# Mutating a minibinder against TusB

The target was protein TusB from Escherichia coli O157:H7.

Target sequence: MLHTLHRSPWLTDFAALLRLLSEGDELLLLQDGVTAAVDGNRYLESLRNAPIKVYALNEDLIARGLTGQISNDIIPIDYTDFVRLTVKHSGQMAW

Starting binder: HSLKKIIRIIRIIRIIRMIEREIAGTEKLIGKLEKDPNIKFTDEDYKQLEGFSEGKGISLSQLKLLRDALKKHLESSEEILIEEINKEDN

This is the structural model for those sequences.
């Protein structure tokens, strides 16, 4: 399952997102959701403990001026990579 | 022809439309800055580029780099879409 977080984590049911993550799922942060990737925030600790890879859309990081503030645990990707994730996963859930 | 393939193709098309909208919005802001380097972008301008940072703004050179990157990824994404449409095992 590919999960996509479109909103800042404090505007979404982040606890429900964490409960639904399973091994083999991946999470993409995009739009305002890329704020969850900023180093030193509390939501990052919860993502770090999850058994999944977490990506952030680089174009959305650039637009928000966040490129230099991202945790090393978060993998910046581009739109081409986003399309490849969509091919890889048979299901997708938006948050 | 499977339902899973059709849904995946629709999702890829949605991403391509997101890229196209961001290119169009970026090009509008580039055009405004080239005409008036001191222009203040309106709330409507920021809505077209979803998620511009709060009042810090983005430079003309950064907008041009973003535009060029988006155009490159549009081409790559369109190639992947064609590959998915042409897969035989569906």
């Amino acid at each position: 399952m590919l999960h996509t977080l479109h909103r800042s984590p404090w505007l979404t049911d982040f606890a429900a997102l964490l409960r639904l993550l399973s091994e083999g799922d991946e999470l993409l942060l995009l739009q305002d959701g890329v704020t969850a990737a900023v180093d030193g925030n509390r939501y990052l600790e919860s993502l770090r403990n999850a058994p999944i890879k977490v990506y952030a859309l680089n174009e959305d990081l650039i637009a928000r001026g966040l490129t230099g503030q991202i945790s090393n645990d978060i993998i910046p990707i581009d739109y081409t990579d986003f399309v490849r994730l969509t091919v890889k996963h048979s299901g997708q859930m938006a948050w | 022809h499977s339902l899973k393939k059709i849904i995946r193709i629709i999702r890829i098309i949605r991403i391509i439309r997101m890229i196209e909208r961001e290119i169009a919005g970026t090009e509008k802001l580039i055009g405004k800055l080239e005409k008036d380097p001191n222009i203040k972008f309106t709330d409507e301008d920021y809505k077209q580029l979803e998620g511009f940072s709060e009042g810090k703004g983005i430079s003309l050179s950064q907008l041009k780099l973003l535009r060029d990157a988006l155009k490159k990824h549009l081409e790559s994404s369109e190639e992947i879409l064609i590959e998915e449409i042409n897969k035989e095992d569906n």

Every structure and binding effect below was computed, not measured in an experiment.

## 1. S53E + I80E

The binder's loop residue Ser53 grazed target Arg64, while Ile80 in helix 3 rested against target Val83 and Arg84. With both changed to glutamate, the variant was predicted to bind far worse, and the starting design remained the parent. No reliable pose emerged. Putting a charge against Val83 was a plausible cause, though the mutations were not separated.

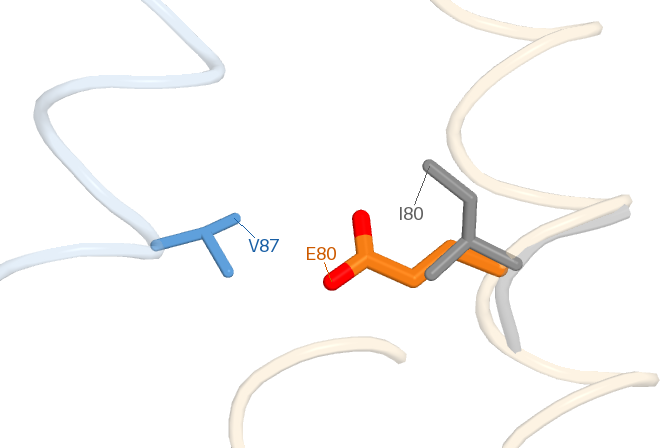
I80E near target Val87, with the old binder overlaid on the new pose (old side chain gray, new orange, target residues blue). These views use one predicted model apiece and draw its polar contacts as dashes; some don't hold up in repeat predictions, and the text doesn't count them.

## 2. K47E

Lys47, in binder helix 2, had no lasting contact with TusB. Reversing its charge left predicted binding about the same, and the mutation was dropped. The glutamate made no steady contact either, which probably explains the indifference.

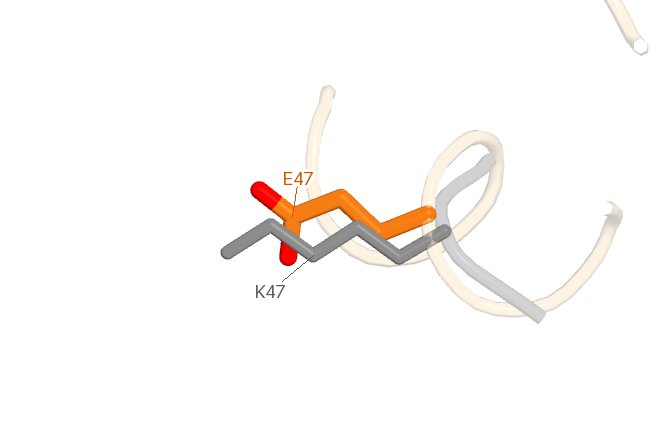
K47E, with no target residue near enough to draw.

## 3. I15Y + M18I

In helix 1, Ile15 lay against target Tyr79, Phe82 and Val83, and binder Met18 also touched that tyrosine. This variant was predicted to bind far worse and was discarded. It could not be placed with confidence. A bulky tyrosine may have crowded the hydrophobic patch, or the branched isoleucine may have fitted poorly.

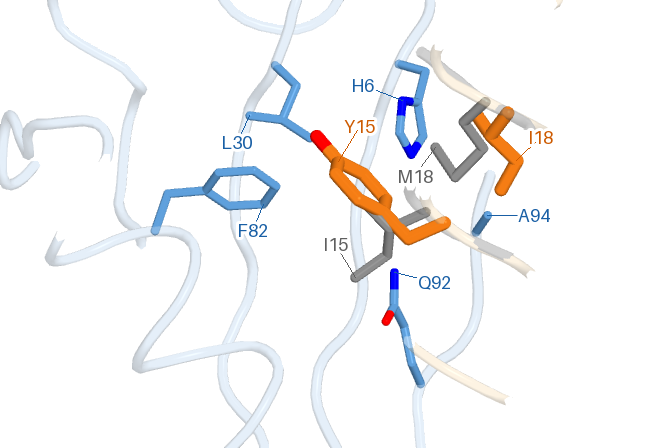
I15Y + M18I with target His6, Leu30, Phe82, Gln92 and Ala94, the old binder overlaid on the new pose.

## 4. E22H + F41L + H73D

Glu22 in helix 1 hydrogen-bonded to target Tyr79 but sat near the like-charged target Asp60. Binder loop residue Phe41 had no steady contact, and His73 in helix 3 touched target Asp78 and hydrogen-bonded to Thr80. The variant was predicted to bind better and became the parent.

Binder His22 kept the hydrogen bond and leaned on target Glu59, while Leu41 stayed off the interface. Binder Asp73 kept its predecessor's contacts and added target Tyr79, despite lying near the acidic Glu59 and Asp78. Relieving repulsion at position 22 may have outweighed that cost, but no single mutation can be credited.

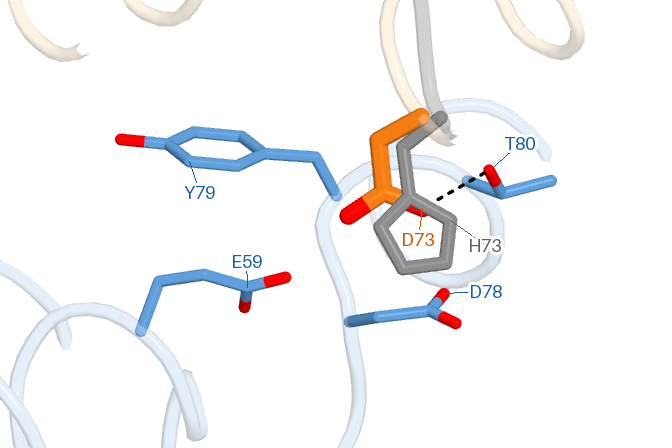
H73D with target Glu59, Asp78, Tyr79 and Thr80.

## 5. G55D + Q62N

Neither Gly55, in a binder loop, nor Gln62, in helix 3, consistently touched TusB. Predicted binding was worse, so the parent stayed. Asp55 found no partner and Asn62 only brushed target Ile62. Binder His22 and Leu66 lost their contacts with target Glu59 and Ile62, respectively. Replacing a flexible glycine may have strained the loop.

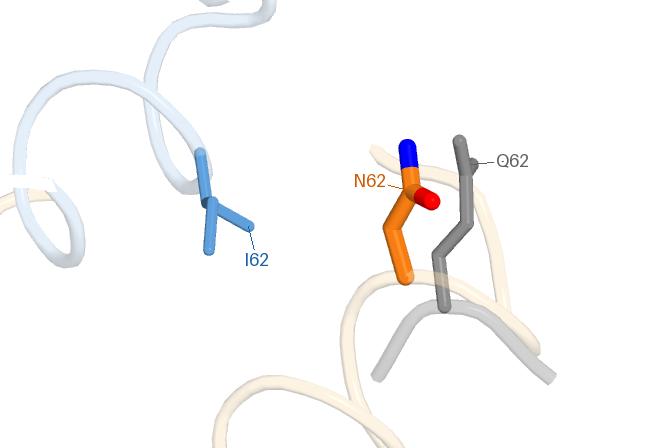
Q62N beside target Ile62.

## 6. F52E + S77V

Binder loop residue Phe52 touched target Ala63, and Ser77 in helix 3 skimmed target Tyr79, Thr80 and Val83. The variant was predicted to bind about as well as the parent and was not kept. Glu52 reached target Leu11 and formed hydrogen bonds with Ser8 and Asp32, while binder Val77 settled against target Tyr79 and Val83. Repulsion from Asp32 and contacts lost elsewhere may have cancelled these gains.

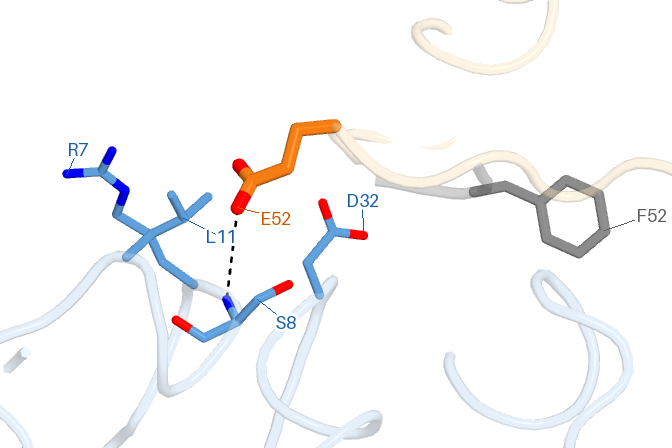
F52E with target Arg7, Ser8, Leu11 and Asp32, the old binder overlaid on the new pose.

## 7. G51H + E84M

Gly51, in a binder loop, lightly touched target Asp32 and Arg64, and Glu84 in helix 3 lay on target Val87. Predicted binding hardly moved, leaving the parent in place. His51 met target Gln31 and used its backbone to hydrogen-bond to Arg64, while binder Met84 retained the valine contact. The extra contacts apparently added little.

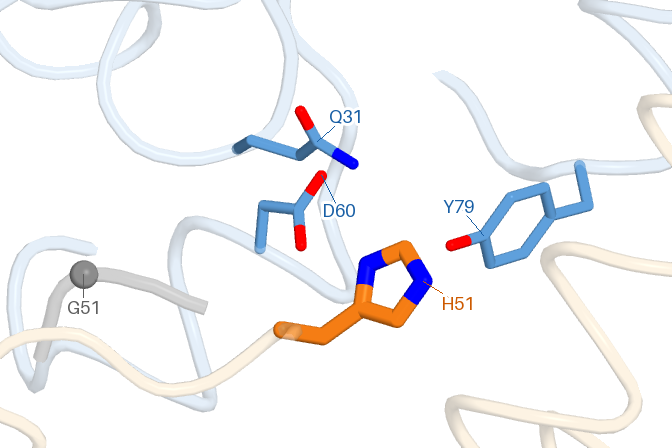
G51H with target Gln31, Asp60 and Tyr79, the old binder overlaid on the new pose.

## 8. K35L + E75D + S76T

Of Lys35 in helix 1 and Glu75 and Ser76 in helix 3, only the serine steadily contacted the target, at Thr80. No real change in binding was predicted, and none of the mutations carried forward. Thr76 touched the same target residue and the other two remained unengaged, suggesting that the small polar swap was simply tolerated.

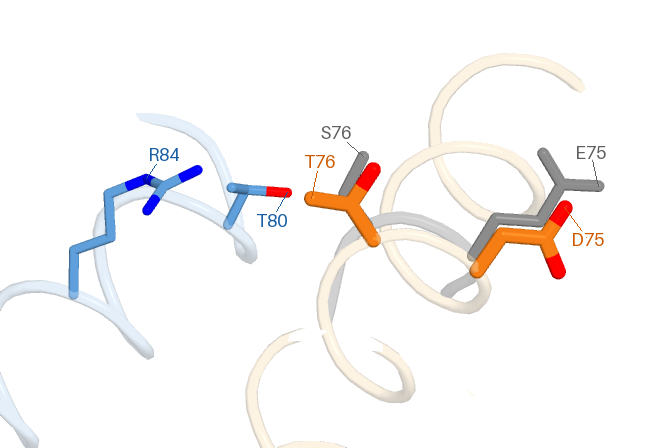
S76T + E75D with target Thr80 and Arg84.

## 9. S61E + A69K

Ser61 and Ala69, both in binder helix 3, lacked stable target contacts. Predicted to bind slightly better, this variant became the parent. Glu61 still had no partner, but Lys69 reached target Asp78 and formed a salt bridge. A long cationic side chain suits this acidic patch and may also have offset the charge of binder Asp73, although A69K was not tested alone.

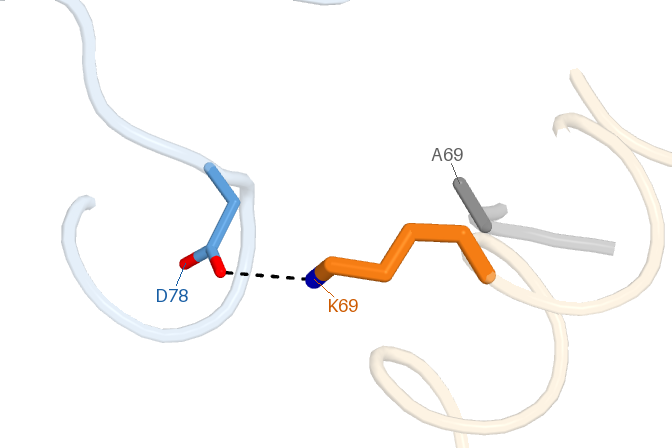
A69K beside target Asp78.

## 10. R11L + F52Y

Arg11 in helix 1 touched target Thr86 and Gln92, hydrogen-bonding to the latter, and binder Phe52 rested on target Ala63. Predicted binding was essentially unchanged, so the parent was retained. Leu11 kept both neighbors without the hydrogen bond, and Tyr52 paired its backbone with that of target Ala63 and Arg64. The changes may have balanced, or each may have mattered little.

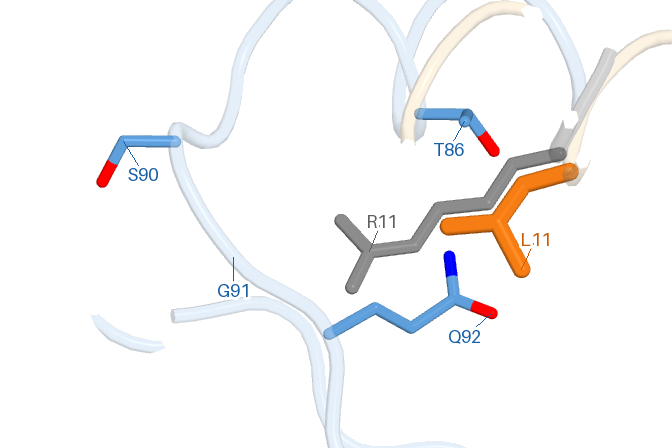
R11L with target Thr86, Ser90, Gly91 and Gln92.

## 11. H22Y + Q48Y + S77V

Binder His22 touched target Glu59 and hydrogen-bonded to Tyr79. Gln48 in helix 2 had no steady partner, and binder Ser77 just reached target Tyr79, Thr80 and Val83. The combination was predicted to bind worse and was dropped.

Tyr22 traded the histidine's contacts for a hydrogen bond to target Asp60, binder Tyr48 stayed unengaged, and Val77 fitted more closely than serine. Binder Met18 also lost target Tyr79, so poorer coverage of that ring may have contributed.

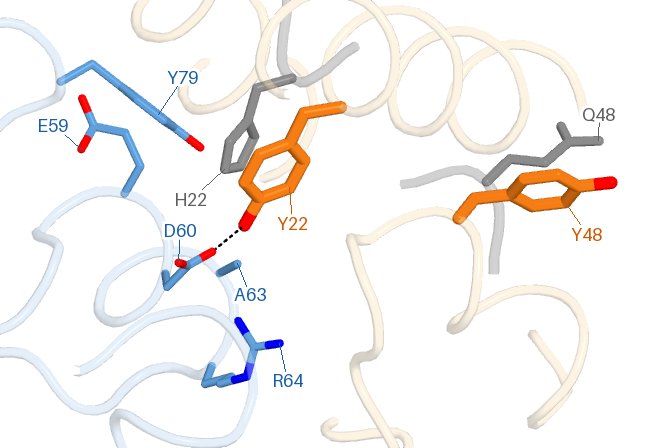
H22Y + Q48Y with target Glu59, Asp60, Ala63, Arg64 and Tyr79.

## 12. L49T + S53E + S77V

In the binder loop, Leu49 had no lasting contact and Ser53 brushed target Ala63 and Arg64. Binder Ser77 again sat loosely by target Tyr79, Thr80 and Val83. The variant roughly matched the parent in predicted binding and was set aside. Thr49 met target Thr35, binder Glu53 held no contact, and Val77 pressed against the serine's neighbors. Contacts lost by binder Met18 and Phe52 may have offset the added packing.

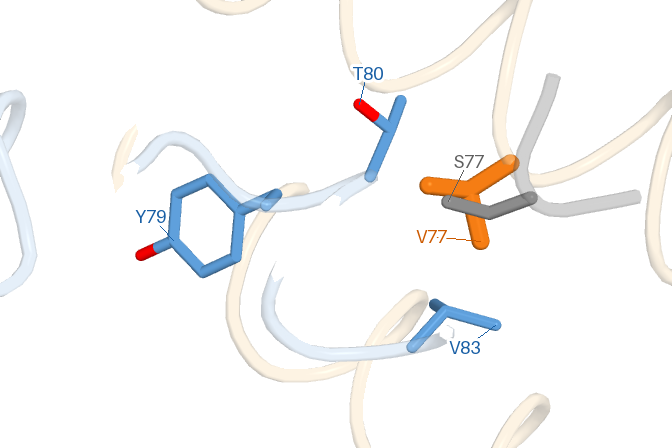
S77V with target Tyr79, Thr80 and Val83.

## 13. R8H + R11Q

In helix 1, Arg8 lay against target Thr86 and Val87, and Arg11 against target Thr86 and Gln92. Replacing both made little difference to predicted binding, and the parent stood. His8 still touched target Val87 and hydrogen-bonded to the backbone of Thr86 and His89. Binder Gln11 kept its packing but lost the hydrogen bond to target Gln92. Neither arginine's charge seemed essential.

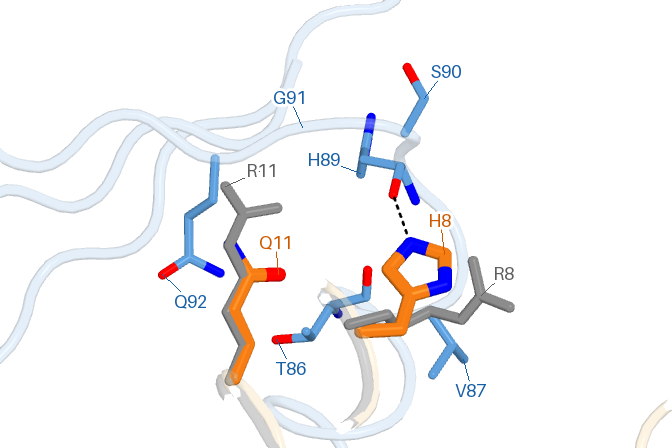
R8H + R11Q with target Thr86, Val87, His89, Ser90, Gly91 and Gln92.

## 14. H22F

His22 in helix 1 contacted target Glu59 and Tyr79, with a hydrogen bond to the tyrosine. The phenylalanine variant was predicted to bind slightly better and became the parent. Phe22 gave up that bond but kept both neighbors and added target Ala63, while binder Ile15 regained target Tyr79. A nonpolar ring probably suited the site, whereas tyrosine's hydroxyl in variant 11 may have drawn the ring toward target Asp60.

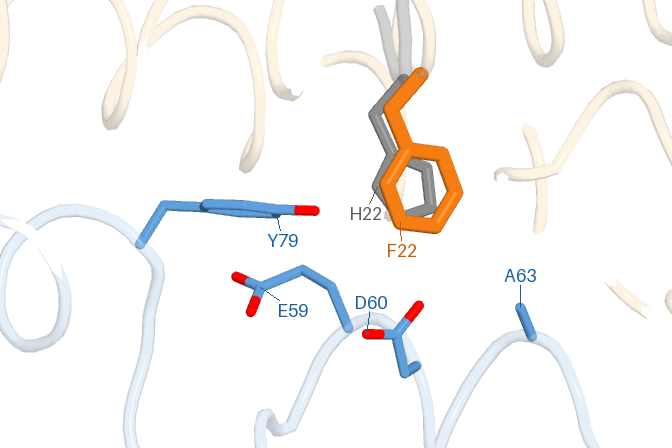
H22F with target Glu59, Asp60, Ala63 and Tyr79.

## 15. S77V

Ser77 in helix 3 made only glancing contact with target Tyr79, Thr80 and Val83. On its own, valine left predicted binding about level and was not adopted. It sat more snugly on those residues, but binder Met18 lost target Tyr79 and binder Lys69 lost its salt bridge to target Asp78. The local gain seemed to be paid for nearby.

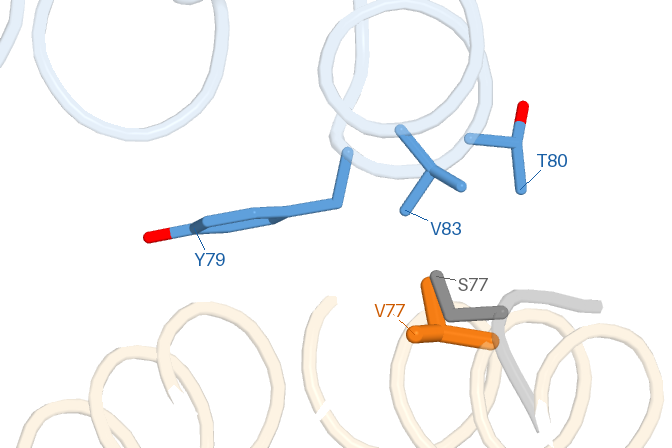
S77V beside target Tyr79, Thr80 and Val83.

## What TusB wants from a binder

The best design was variant 14, carrying E22F + F41L + S61E + A69K + H73D. It had a confidently modelled interface and was predicted to bind far better than the start.

Final binder: HSLKKIIRIIRIIRIIRMIERFIAGTEKLIGKLEKDPNIKLTDEDYKQLEGFSEGKGISLEQLKLLRDKLKKDLESSEEILIEEINKEDN

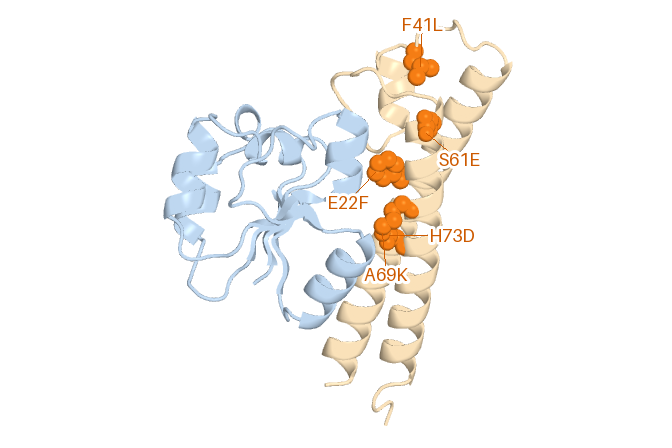
The final complex, with TusB pale blue, the binder pale orange and side chains that differ from the start as orange spheres.

The predictions favored hydrophobic side chains at binder positions 12, 15, 18, 19, 70 and 80, covering target Tyr79, Phe82 and Val83. At position 22, phenylalanine did best, touching target Glu59, Ala63 and Tyr79. Alongside that core, the favored design had Lys69 forming salt bridges with target Glu59 and Asp78, and a polar residue at 73 hydrogen-bonding to target Thr80. Binder positions 8, 11, 52, 76, 77 and 84 tolerated the replacements tried.

The predictions argued against charge at position 80, reshaping the Ile15 and Met18 pair, glutamate or tyrosine at 22, and G55D + Q62N, though each warning came from combined mutations. They favored new contacts that left the packing around target Tyr79 largely intact.